# An antibody Fv against the charged and apolar face of a zinc finger

A surface that mixes charges with exposed hydrocarbon poses a double problem: a binder must cover the apolar groups while replacing the water it strips from the polar ones. The target here is a zinc finger CHCC-type domain-containing protein from Ancylostoma, possibly just one domain of it. All structures are predicted, and every verdict on binding is computed from them rather than measured.

Target: MHLIAQRPPKDCGNERVVFCDGGHPALGHPRVFINLDKPGVHACGYCGNRFYNSHVTKGDDMKIEHLNC

Starting antibody: VH: QVQLVQSGAEVKKPGSSVKVSCKASGGTFSNNPISWVRQAPGQGLEWMGGIDPIDGTTNYAQKFQGRVTITADESTSTAYMELSSLRSEDTAVYYCAREILELLAFAFWGQGTLVTVSS VL: DIVMTQSPDSLAVSLGERATINCKSSQSLVLRNMGKNALAWYQQKPGQPPKLLIYWASTRESGVPDRFSGSGSGTDFTLTISSLQAEDVAVYYCQQSKQLPLTFGQGTKVEIK

The two are predicted to dock like this:
């Protein structure tokens, strides 16, 4: 069941990379850089925040899941 | 220390194909994409495409779509670029380069491979 | 595609003087999710591969002398060599990494006057 544990993925536009550090003051994690060139939704391995490039990820591509650690 | 070593110079006839290798050493092959960038004599740099070595996903510049094939063999830490249907304007030095994601820049470059296409 | 345009195409500068190279992109290079510019500068000497000088528009790569600096944001960027040395004779390229395809400027040749 993904809905309880997952927030909606962030649309990063036509951008190749995002960094994630969790954003939470008490629960932050090391900064990681996530490449978004592959179609699909890319999850941070630390916090589960999800990101995608809406230029390369369309329609059913949203069902493809990548885990970034 | 990351080092990229490319195969040697090639002389080819028009209409043939060339396959250039790029062997990585001194670092983790699978963590960062390998790109191919070419430079015709006296000209600037042109990105051709790249590959994610983990799953083999490729991206190609539209100009080369259909003529270029980029592959990787993780067991030998080697990437390959094959360019088909060669023309004289494909005469160039071909570089492999490793993009470091935290820099979003090409920090490591191979020595270059001259490919000459002549009749 | 993002077009990268450098100016000038070539430039002659006396030893010890300042060299200034401009780079313009056809679209903003700001990564909105990071607030950083996806712009790099490379130096290329004859017979050699390019060498990374600057990334994120203004961050100097390890081992690069501090006479090299990058500045600018959005669509307008500058590489400055504050006091030109003989070994700085080369062609310099800017490159955007915001989106595929990756694109380079046409290059700026720097010579000793």
């Amino acid at each position: 069941m993904h809905l309880i544990a997952q927030r909606p993925p962030k649309d990063c536009g036509n951008e190749r990379v995002v960094f994630c550090d969790g954003g939470h003051p008490a629960l932050g994690h090391p900064r990681v850089f996530i490449n978004l060139d592959k179609p699909g939704v890319h999850a941070c391995g630390y916090c589960g925040n999800r990101f995608y490039n809406s230029h390369v990820t369309k329609g059913d591509d949203m069902k493809i899941e990548h885990l970034n650690c | 220390q990351v080092q990229l070593v490319q195969s040697g110079a090639e002389v080819k006839k028009p209409g043939s194909s060339v396959k250039v290798s790029c062997k990585a050493s001194g670092g983790t092959f699978s963590n960062n994409p390998i790109s191919w960038v070419r430079q015709a004599p006296g000209q600037g740099l042109e990105w051709m495409g790249g590959i994610d070595p983990i799953d083999g996903t490729t991206n190609y510049a539209q100009k080369f779509q259909g003529r270029v094939t980029i592959t990787a063999d993780e067991s030998t830490s080697t990437a390959y670029m094959e360019l088909s249907s060669l023309r004289s304007e494909d005469t160039a030095v071909y570089y492999c380069a490793r993009e470091i994601l935290e820099l979003l820049a090409f920090a490591f470059w191979g020595q270059g491979t001259l490919v000459t296409v002549s009749s | 595609d993002i077009v990268m345009t450098q100016s000038p195409d070539s430039l002659a500068v006396s030893l010890g003087e300042r060299a200034t190279i401009n780079c313009k992109s056809s679209q903003s290079l700001v990564l909105r999710n990071m607030g950083k510019n996806a712009l790099a500068w490379y130096q290329q000497k004859p017979g050699q591969p390019p060498k990374l000088l600057i990334y994120w528009a203004s961050t100097r790569e390890s081992g690069v002398p501090d006479r090299f600096s990058g500045s600018g944001s959005g669509t307008d960027f500058t590489l400055t060599i504050s006091s030109l040395q003989a070994e700085d004779v080369a062609v310099y390229y800017c490159q955007q990494s915001k989106q595929l395809p990756l694109t380079f400027g046409q290059g700026t040749k720097v010579e000793i006057k």

Numbering runs sequentially along each chain. Each mutant is built on and compared with the incumbent, the best design so far.

## The starting contacts at the target's Lys38 and Arg16

Heavy-chain D52K and T57I with light-chain K98Q and L100I give a large predicted loss. No reliable complex emerges. Heavy-chain Asp52 forms a salt bridge with target Lys38 in the incumbent, so charge repulsion is a plausible cause, though the other changes may contribute.

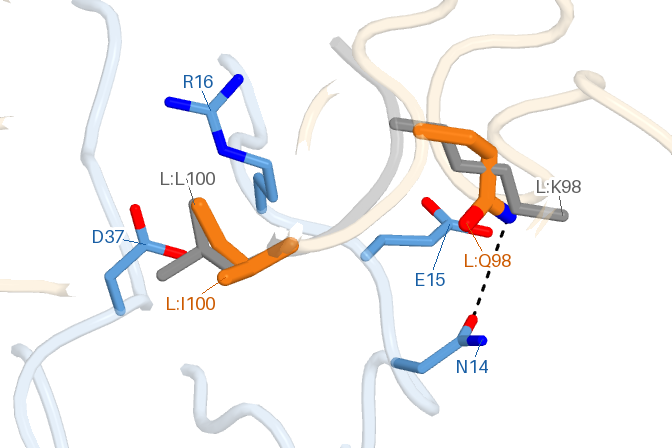
Light-chain K98Q and L100I near target Asn14, Glu15, Arg16 and Asp37, with old side chains gray, new ones orange and target residues blue. Dashes in these pictures mark polar contacts in a single prediction; a bond that most other predictions lack is treated as absent in the text.

Heavy-chain D55W with light-chain N33V, S97E and L102E is computed to be unfavorable. Both new glutamates pair with target Arg16, but the tryptophan replaces a salt bridge to target Lys38 with simple contact, and light-chain Met34 leaves target Val17. The added ion pairs apparently do not cover the costs.

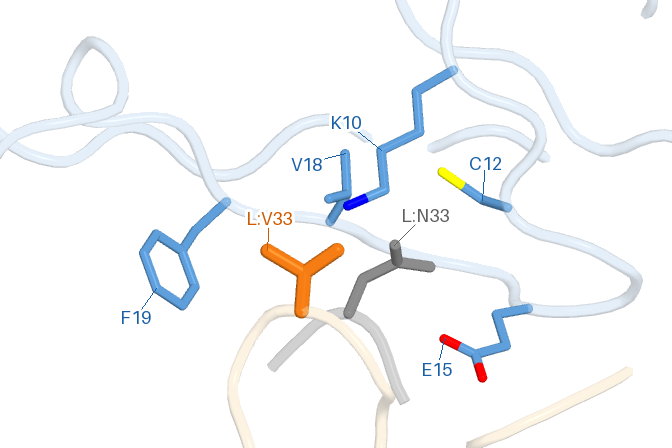
Light-chain N33V beside target Glu15, Val18 and Phe19.

## The strands around the target's Phe33

Combining heavy-chain L101F and E102V with light-chain W56F and L102W brings a large predicted loss. The binding mode becomes uncertain. Heavy-chain Leu101 normally lies against target Val17, Phe33 and Asn35, with heavy-chain Glu102 also on that phenylalanine. A rigid ring may fit poorly there, but no change is isolated.

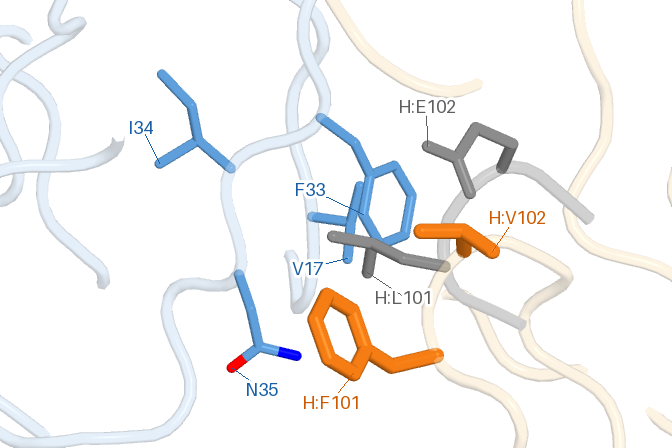
Heavy-chain L101F and E102V near target Val17, Phe33, Ile34 and Asn35.

Light-chain N33S and K98Y produce a predicted loss. The serine still touches target Val18, while the tyrosine meets target Asn14 and Glu15 without the old backbone hydrogen bond to target Arg16. Light-chain Met34 also slips off target Val18, and heavy-chain Glu99 approaches the like-charged target Asp37.

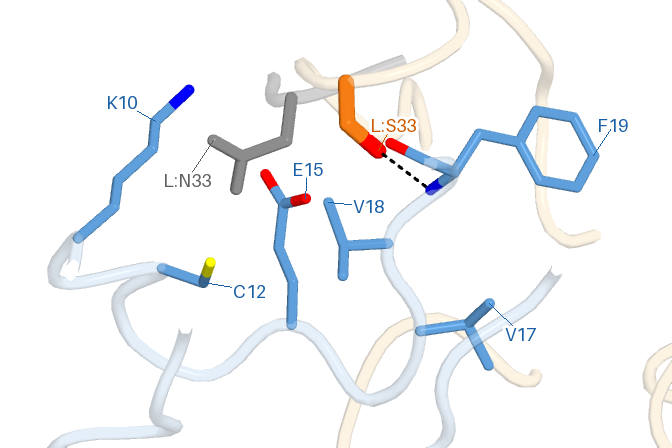
Light-chain N33S beside target Glu15, Val17, Val18 and Phe19.

Heavy-chain L101W with light-chain L100I is computed to be strongly unfavorable. The isoleucine keeps the leucine's contacts with target Arg16 and Asp37. The tryptophan retains target Asn35 but gives up Val17 and Phe33, and light-chain Met34 loses target Val17 and Val18. The indole seems too bulky to settle against the strands.

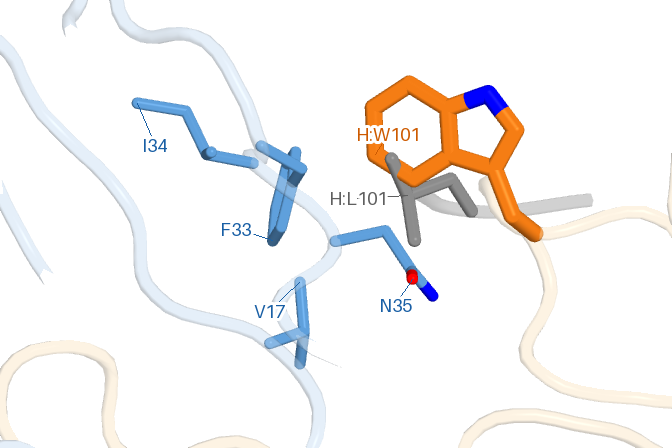
Heavy-chain L101W near target Val17, Phe33, Ile34 and Asn35.

## The light-chain loops along the target's Glu15 to Phe19

Heavy-chain N32Q and light-chain R32S yield a predicted gain, and this mutant becomes the incumbent. The serine trades a salt bridge with target Glu15 for a hydrogen bond and keeps the backbone bond. Light-chain Asn33 now bonds to the backbone of target Phe19, while light-chain Leu31 and Trp56 reach target Val17 and Phe33 respectively, although light-chain Met34 leaves target Val17 and Val18. A shorter side chain may let the loop reseat. The glutamine makes no lasting contact, but an indirect role remains possible.

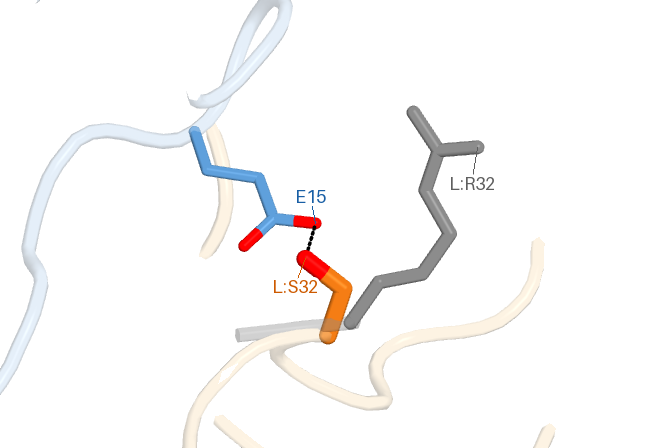
Light-chain R32S beside target Glu15.

A large predicted loss follows heavy-chain E102L with light-chain S32K, L100M and L102Y. The complex cannot be modelled dependably. The changes affect contacts with target Phe33, Glu15 and Arg16 at once, leaving the cause unresolved.

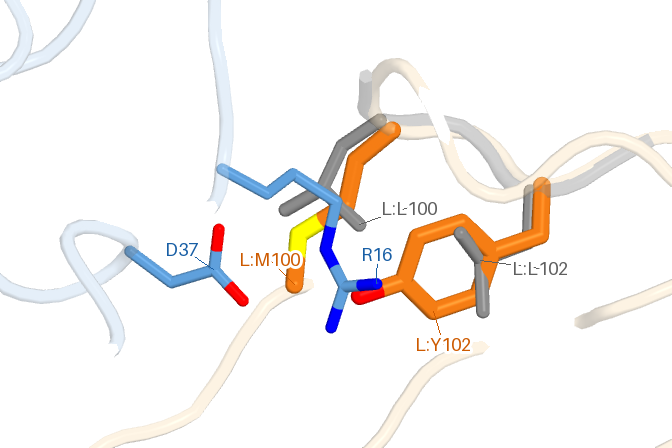
Light-chain L102Y and L100M, overlaid on the incumbent's pose, near target Arg16 and Asp37.

Heavy-chain L101I with light-chain L31K, K98L and L102Q is computed to be unfavorable. The lysine pairs with target Glu15 and bonds to the Val17 backbone, the isoleucine exchanges target Asn35 for Val17, and the new leucine keeps its predecessor's contacts. However, the glutamine only grazes target Arg16, heavy-chain Asp52 loses its bridge to target Lys38, and light-chain Asn33 leaves target Val18. These scattered costs may outweigh the new bonds.

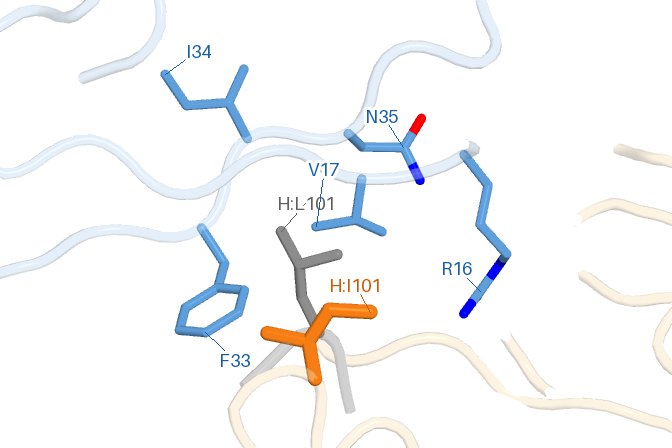
Heavy-chain L101I near target Arg16, Val17, Phe33 and Asn35.

For heavy-chain L104R with light-chain N33H, the result is a large predicted loss. No trustworthy arrangement is found. The arginine puts charge where leucine touches target Val17, and histidine may not reproduce the asparagine's bond to the target Phe19 backbone.

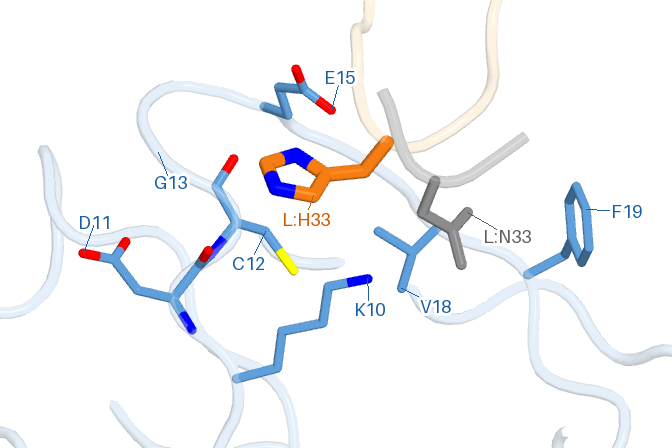
Light-chain N33H beside target Glu15, Val18 and Phe19.

Heavy-chain E102I with light-chain N33V, W56M and S97Q is computed to be highly unfavorable. Its docking is uncertain too. Valine has no side-chain group to bond with the target Phe19 backbone, and the other changes alter residues that meet target Phe33 and Arg16.

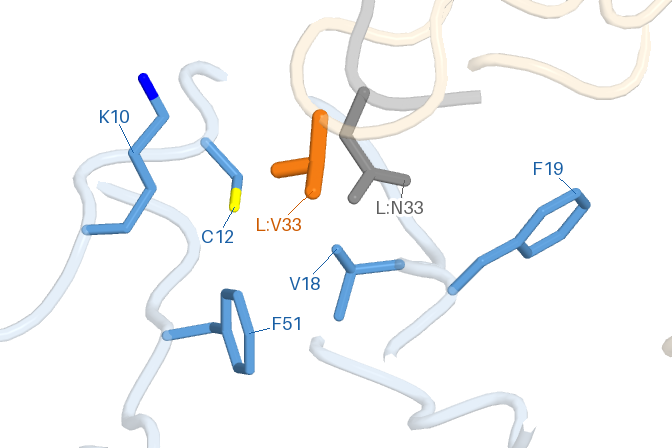
Light-chain N33V beside target Val18, Phe19 and Phe51.

## The acidic residues facing the target's Arg16 and Lys38

Heavy-chain D52E, N59E and E99I with light-chain S32G lead to a large predicted loss. With the structure in doubt, only the chemistry offers clues. Isoleucine cannot keep the salt bridge to target Arg16, glycine lacks the hydroxyl facing target Glu15, and heavy-chain Glu59 adds negative charge near target Asp37.

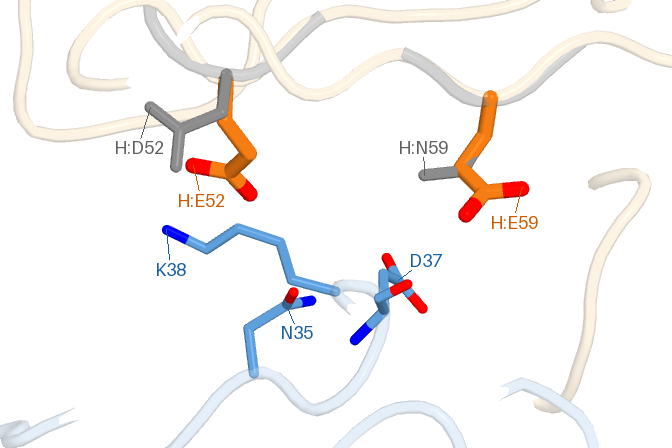
Heavy-chain D52E and N59E, overlaid on the incumbent's pose, near target Asn35, Asp37 and Lys38.

Heavy-chain D52W with light-chain L102E is computed to be roughly neutral, and the incumbent stays. The tryptophan gives up the bridge to target Lys38 but lies against that residue and Asn35, while the glutamate adds a bridge to target Arg16. Heavy-chain Leu101 leaves target Phe33, and light-chain Asn33 leaves target Val18. The exchanges seem to cancel.

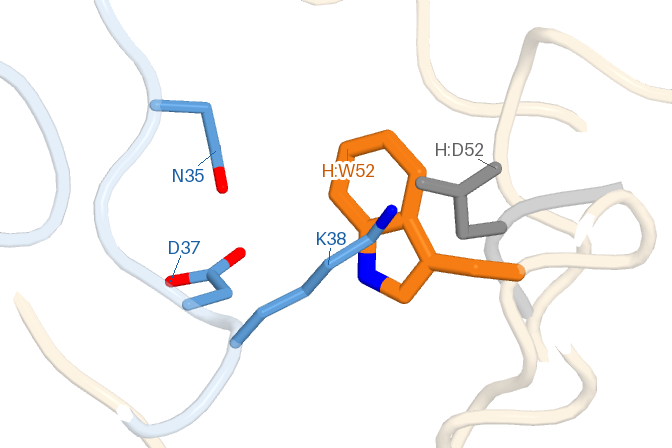
Heavy-chain D52W near target Asn35, Asp37 and Lys38.

Heavy-chain D55N, E99G and L101R with light-chain L100F incur a large predicted loss. The prediction settles on no clear complex. The acids pairing with target Lys38 and Arg16 are removed and a positive charge is added, which probably suits these basic residues poorly.

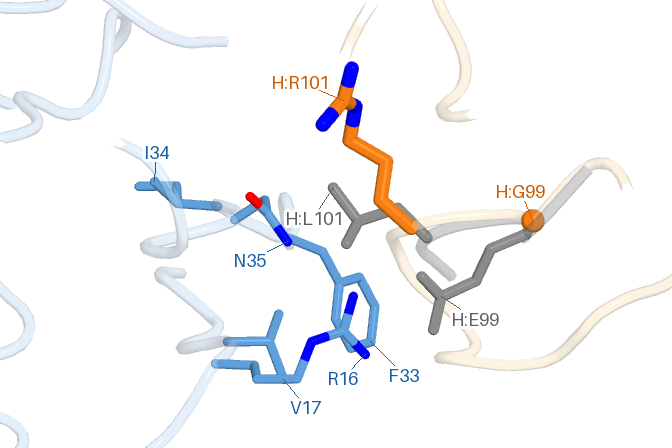
Heavy-chain L101R and E99G, overlaid on the incumbent's pose, near target Arg16, Val17 and Phe33.

## The third heavy-chain loop and its neighbors

Heavy-chain L101V and L104N with light-chain M34I and Q99A are computed to be favorable, and all pass into the new incumbent. The valine keeps target Phe33 and Asn35, while the isoleucine adds target Val17 and Val18 to the methionine's Phe19 and Phe33. The asparagine and alanine only brush the target, the latter giving up a hydrogen bond to its Asn14. Heavy-chain Asn59 gains a bond to the target Asp37 backbone, though heavy-chain Glu99 nears that acid. Compact, branched side chains may fit the strands better, but the credit belongs to the set.

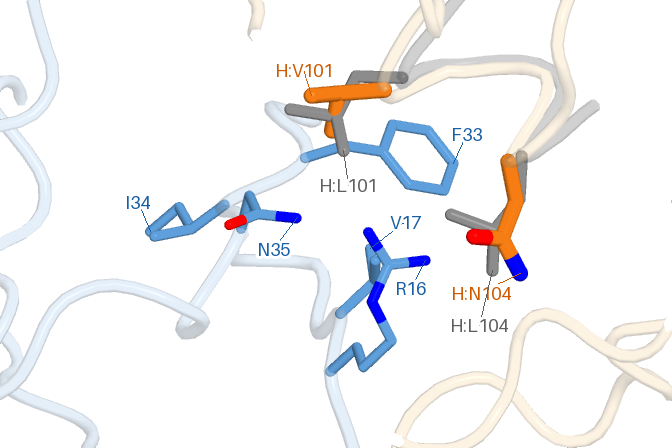
Heavy-chain L101V and L104N near target Arg16, Val17, Phe33 and Asn35.

A large predicted loss accompanies heavy-chain D55W and E99Y. The pose is unreliable. Aromatic rings replace the acids bridging target Lys38 and Arg16, and relieving the repulsion from target Asp37 apparently does not compensate.

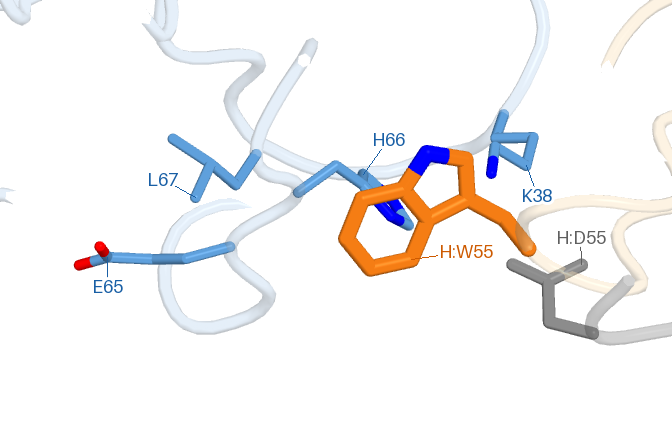
Heavy-chain D55W, overlaid on the incumbent's pose, near target Lys38, Glu65, His66 and Leu67.

Heavy-chain V101L and E102Y are computed to be unfavorable. The leucine extends its reach to target Val17 and Ile34, and the tyrosine touches target Phe33 as the glutamate does. These contacts do not explain the result.

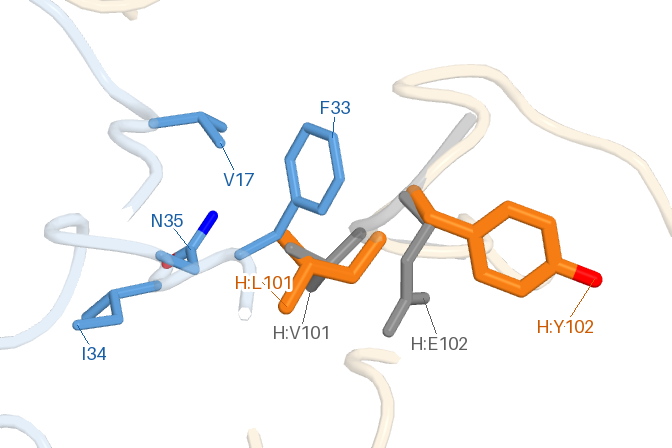
Heavy-chain V101L and E102Y near target Val17, Phe33, Ile34 and Asn35.

Heavy-chain P33E and A107E with light-chain K98Y and L102V give a predicted gain and are carried forward together. Heavy-chain Glu33 forms a new salt bridge with target Arg16, despite lying near target Asp37, while heavy-chain Glu107 makes no stable contact. The tyrosine adds a hydrogen bond to target Glu15 and, unlike in its earlier appearance, preserves the backbone bond to target Arg16. The valine largely withdraws from that arginine, and light-chain Ser97 loses its backbone bond to it. The new polar bonds plausibly outweigh these costs.

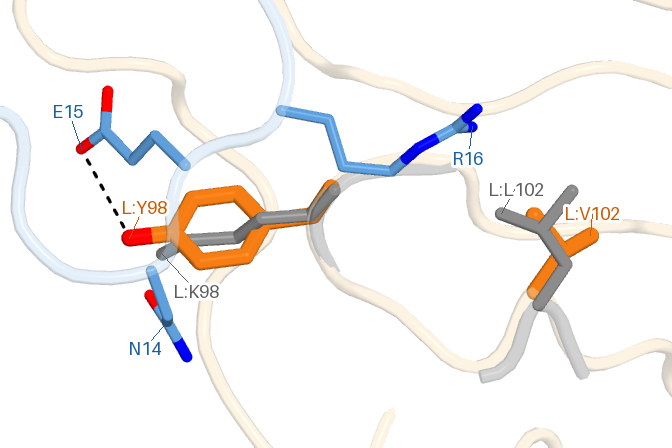
Light-chain K98Y and L102V near target Asn14, Glu15 and Arg16.

Heavy-chain E33D and V101Y cause a large predicted loss. Aspartate, one methylene shorter, loses the bridge to target Arg16 yet stays close to target Asp37. Tyrosine keeps only target Asn35, abandoning Val17 and Phe33 as tryptophan does at this position. Either defect could matter.

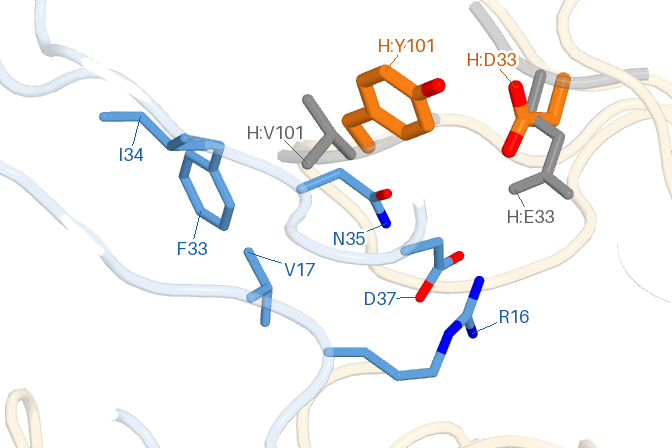
Heavy-chain E33D and V101Y near target Arg16, Val17, Phe33, Asn35 and Asp37.

## The assembled interface

The best design carries heavy-chain N32Q, P33E, L101V, L104N and A107E with light-chain R32S, M34I, K98Y, Q99A and L102V. Its interface is modelled with confidence, and it represents a large predicted gain over the start.

Final antibody: VH: QVQLVQSGAEVKKPGSSVKVSCKASGGTFSNQEISWVRQAPGQGLEWMGGIDPIDGTTNYAQKFQGRVTITADESTSTAYMELSSLRSEDTAVYYCAREIVELNAFEFWGQGTLVTVSS VL: DIVMTQSPDSLAVSLGERATINCKSSQSLVLSNIGKNALAWYQQKPGQPPKLLIYWASTRESGVPDRFSGSGSGTDFTLTISSLQAEDVAVYYCQQSYALPVTFGQGTKVEIK

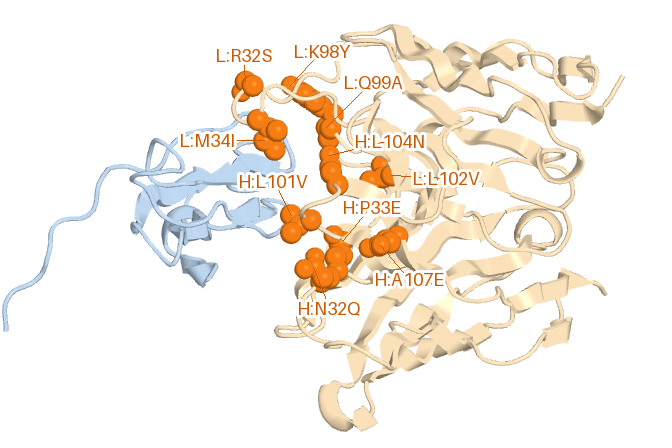
The final complex, with the target pale blue, the antibody pale orange and side chains that differ from the start as orange spheres.

Because the changes come in groups, preferences at single positions remain inferences. The predictions favor acids facing the target's basic residues: heavy-chain Glu33 and Glu99 for Arg16, and heavy-chain Asp52 and Asp55 for Lys38. Of these, Asp52 appears replaceable, at least by tryptophan when light-chain L102E accompanies it.

On the target's strands, around Val17, Val18, Phe19 and Phe33, they favor compact aliphatic groups such as heavy-chain Val101 and light-chain Ile34. Along the polar edge they favor neutral hydrogen-bonding groups: light-chain Ser32 and Tyr98 for target Glu15, light-chain Asn33 for the target Phe19 backbone, and heavy-chain Asn59 for the target Asp37 backbone.

They disfavor aromatic rings or arginine at heavy-chain position 101. Every mutant that replaces heavy-chain Asp55, Glu99 or Glu102, or light-chain Asn33 or Leu100, is also a predicted loss, so these residues are best kept, and an extra salt bridge is not expected to make up for a disturbed fit elsewhere.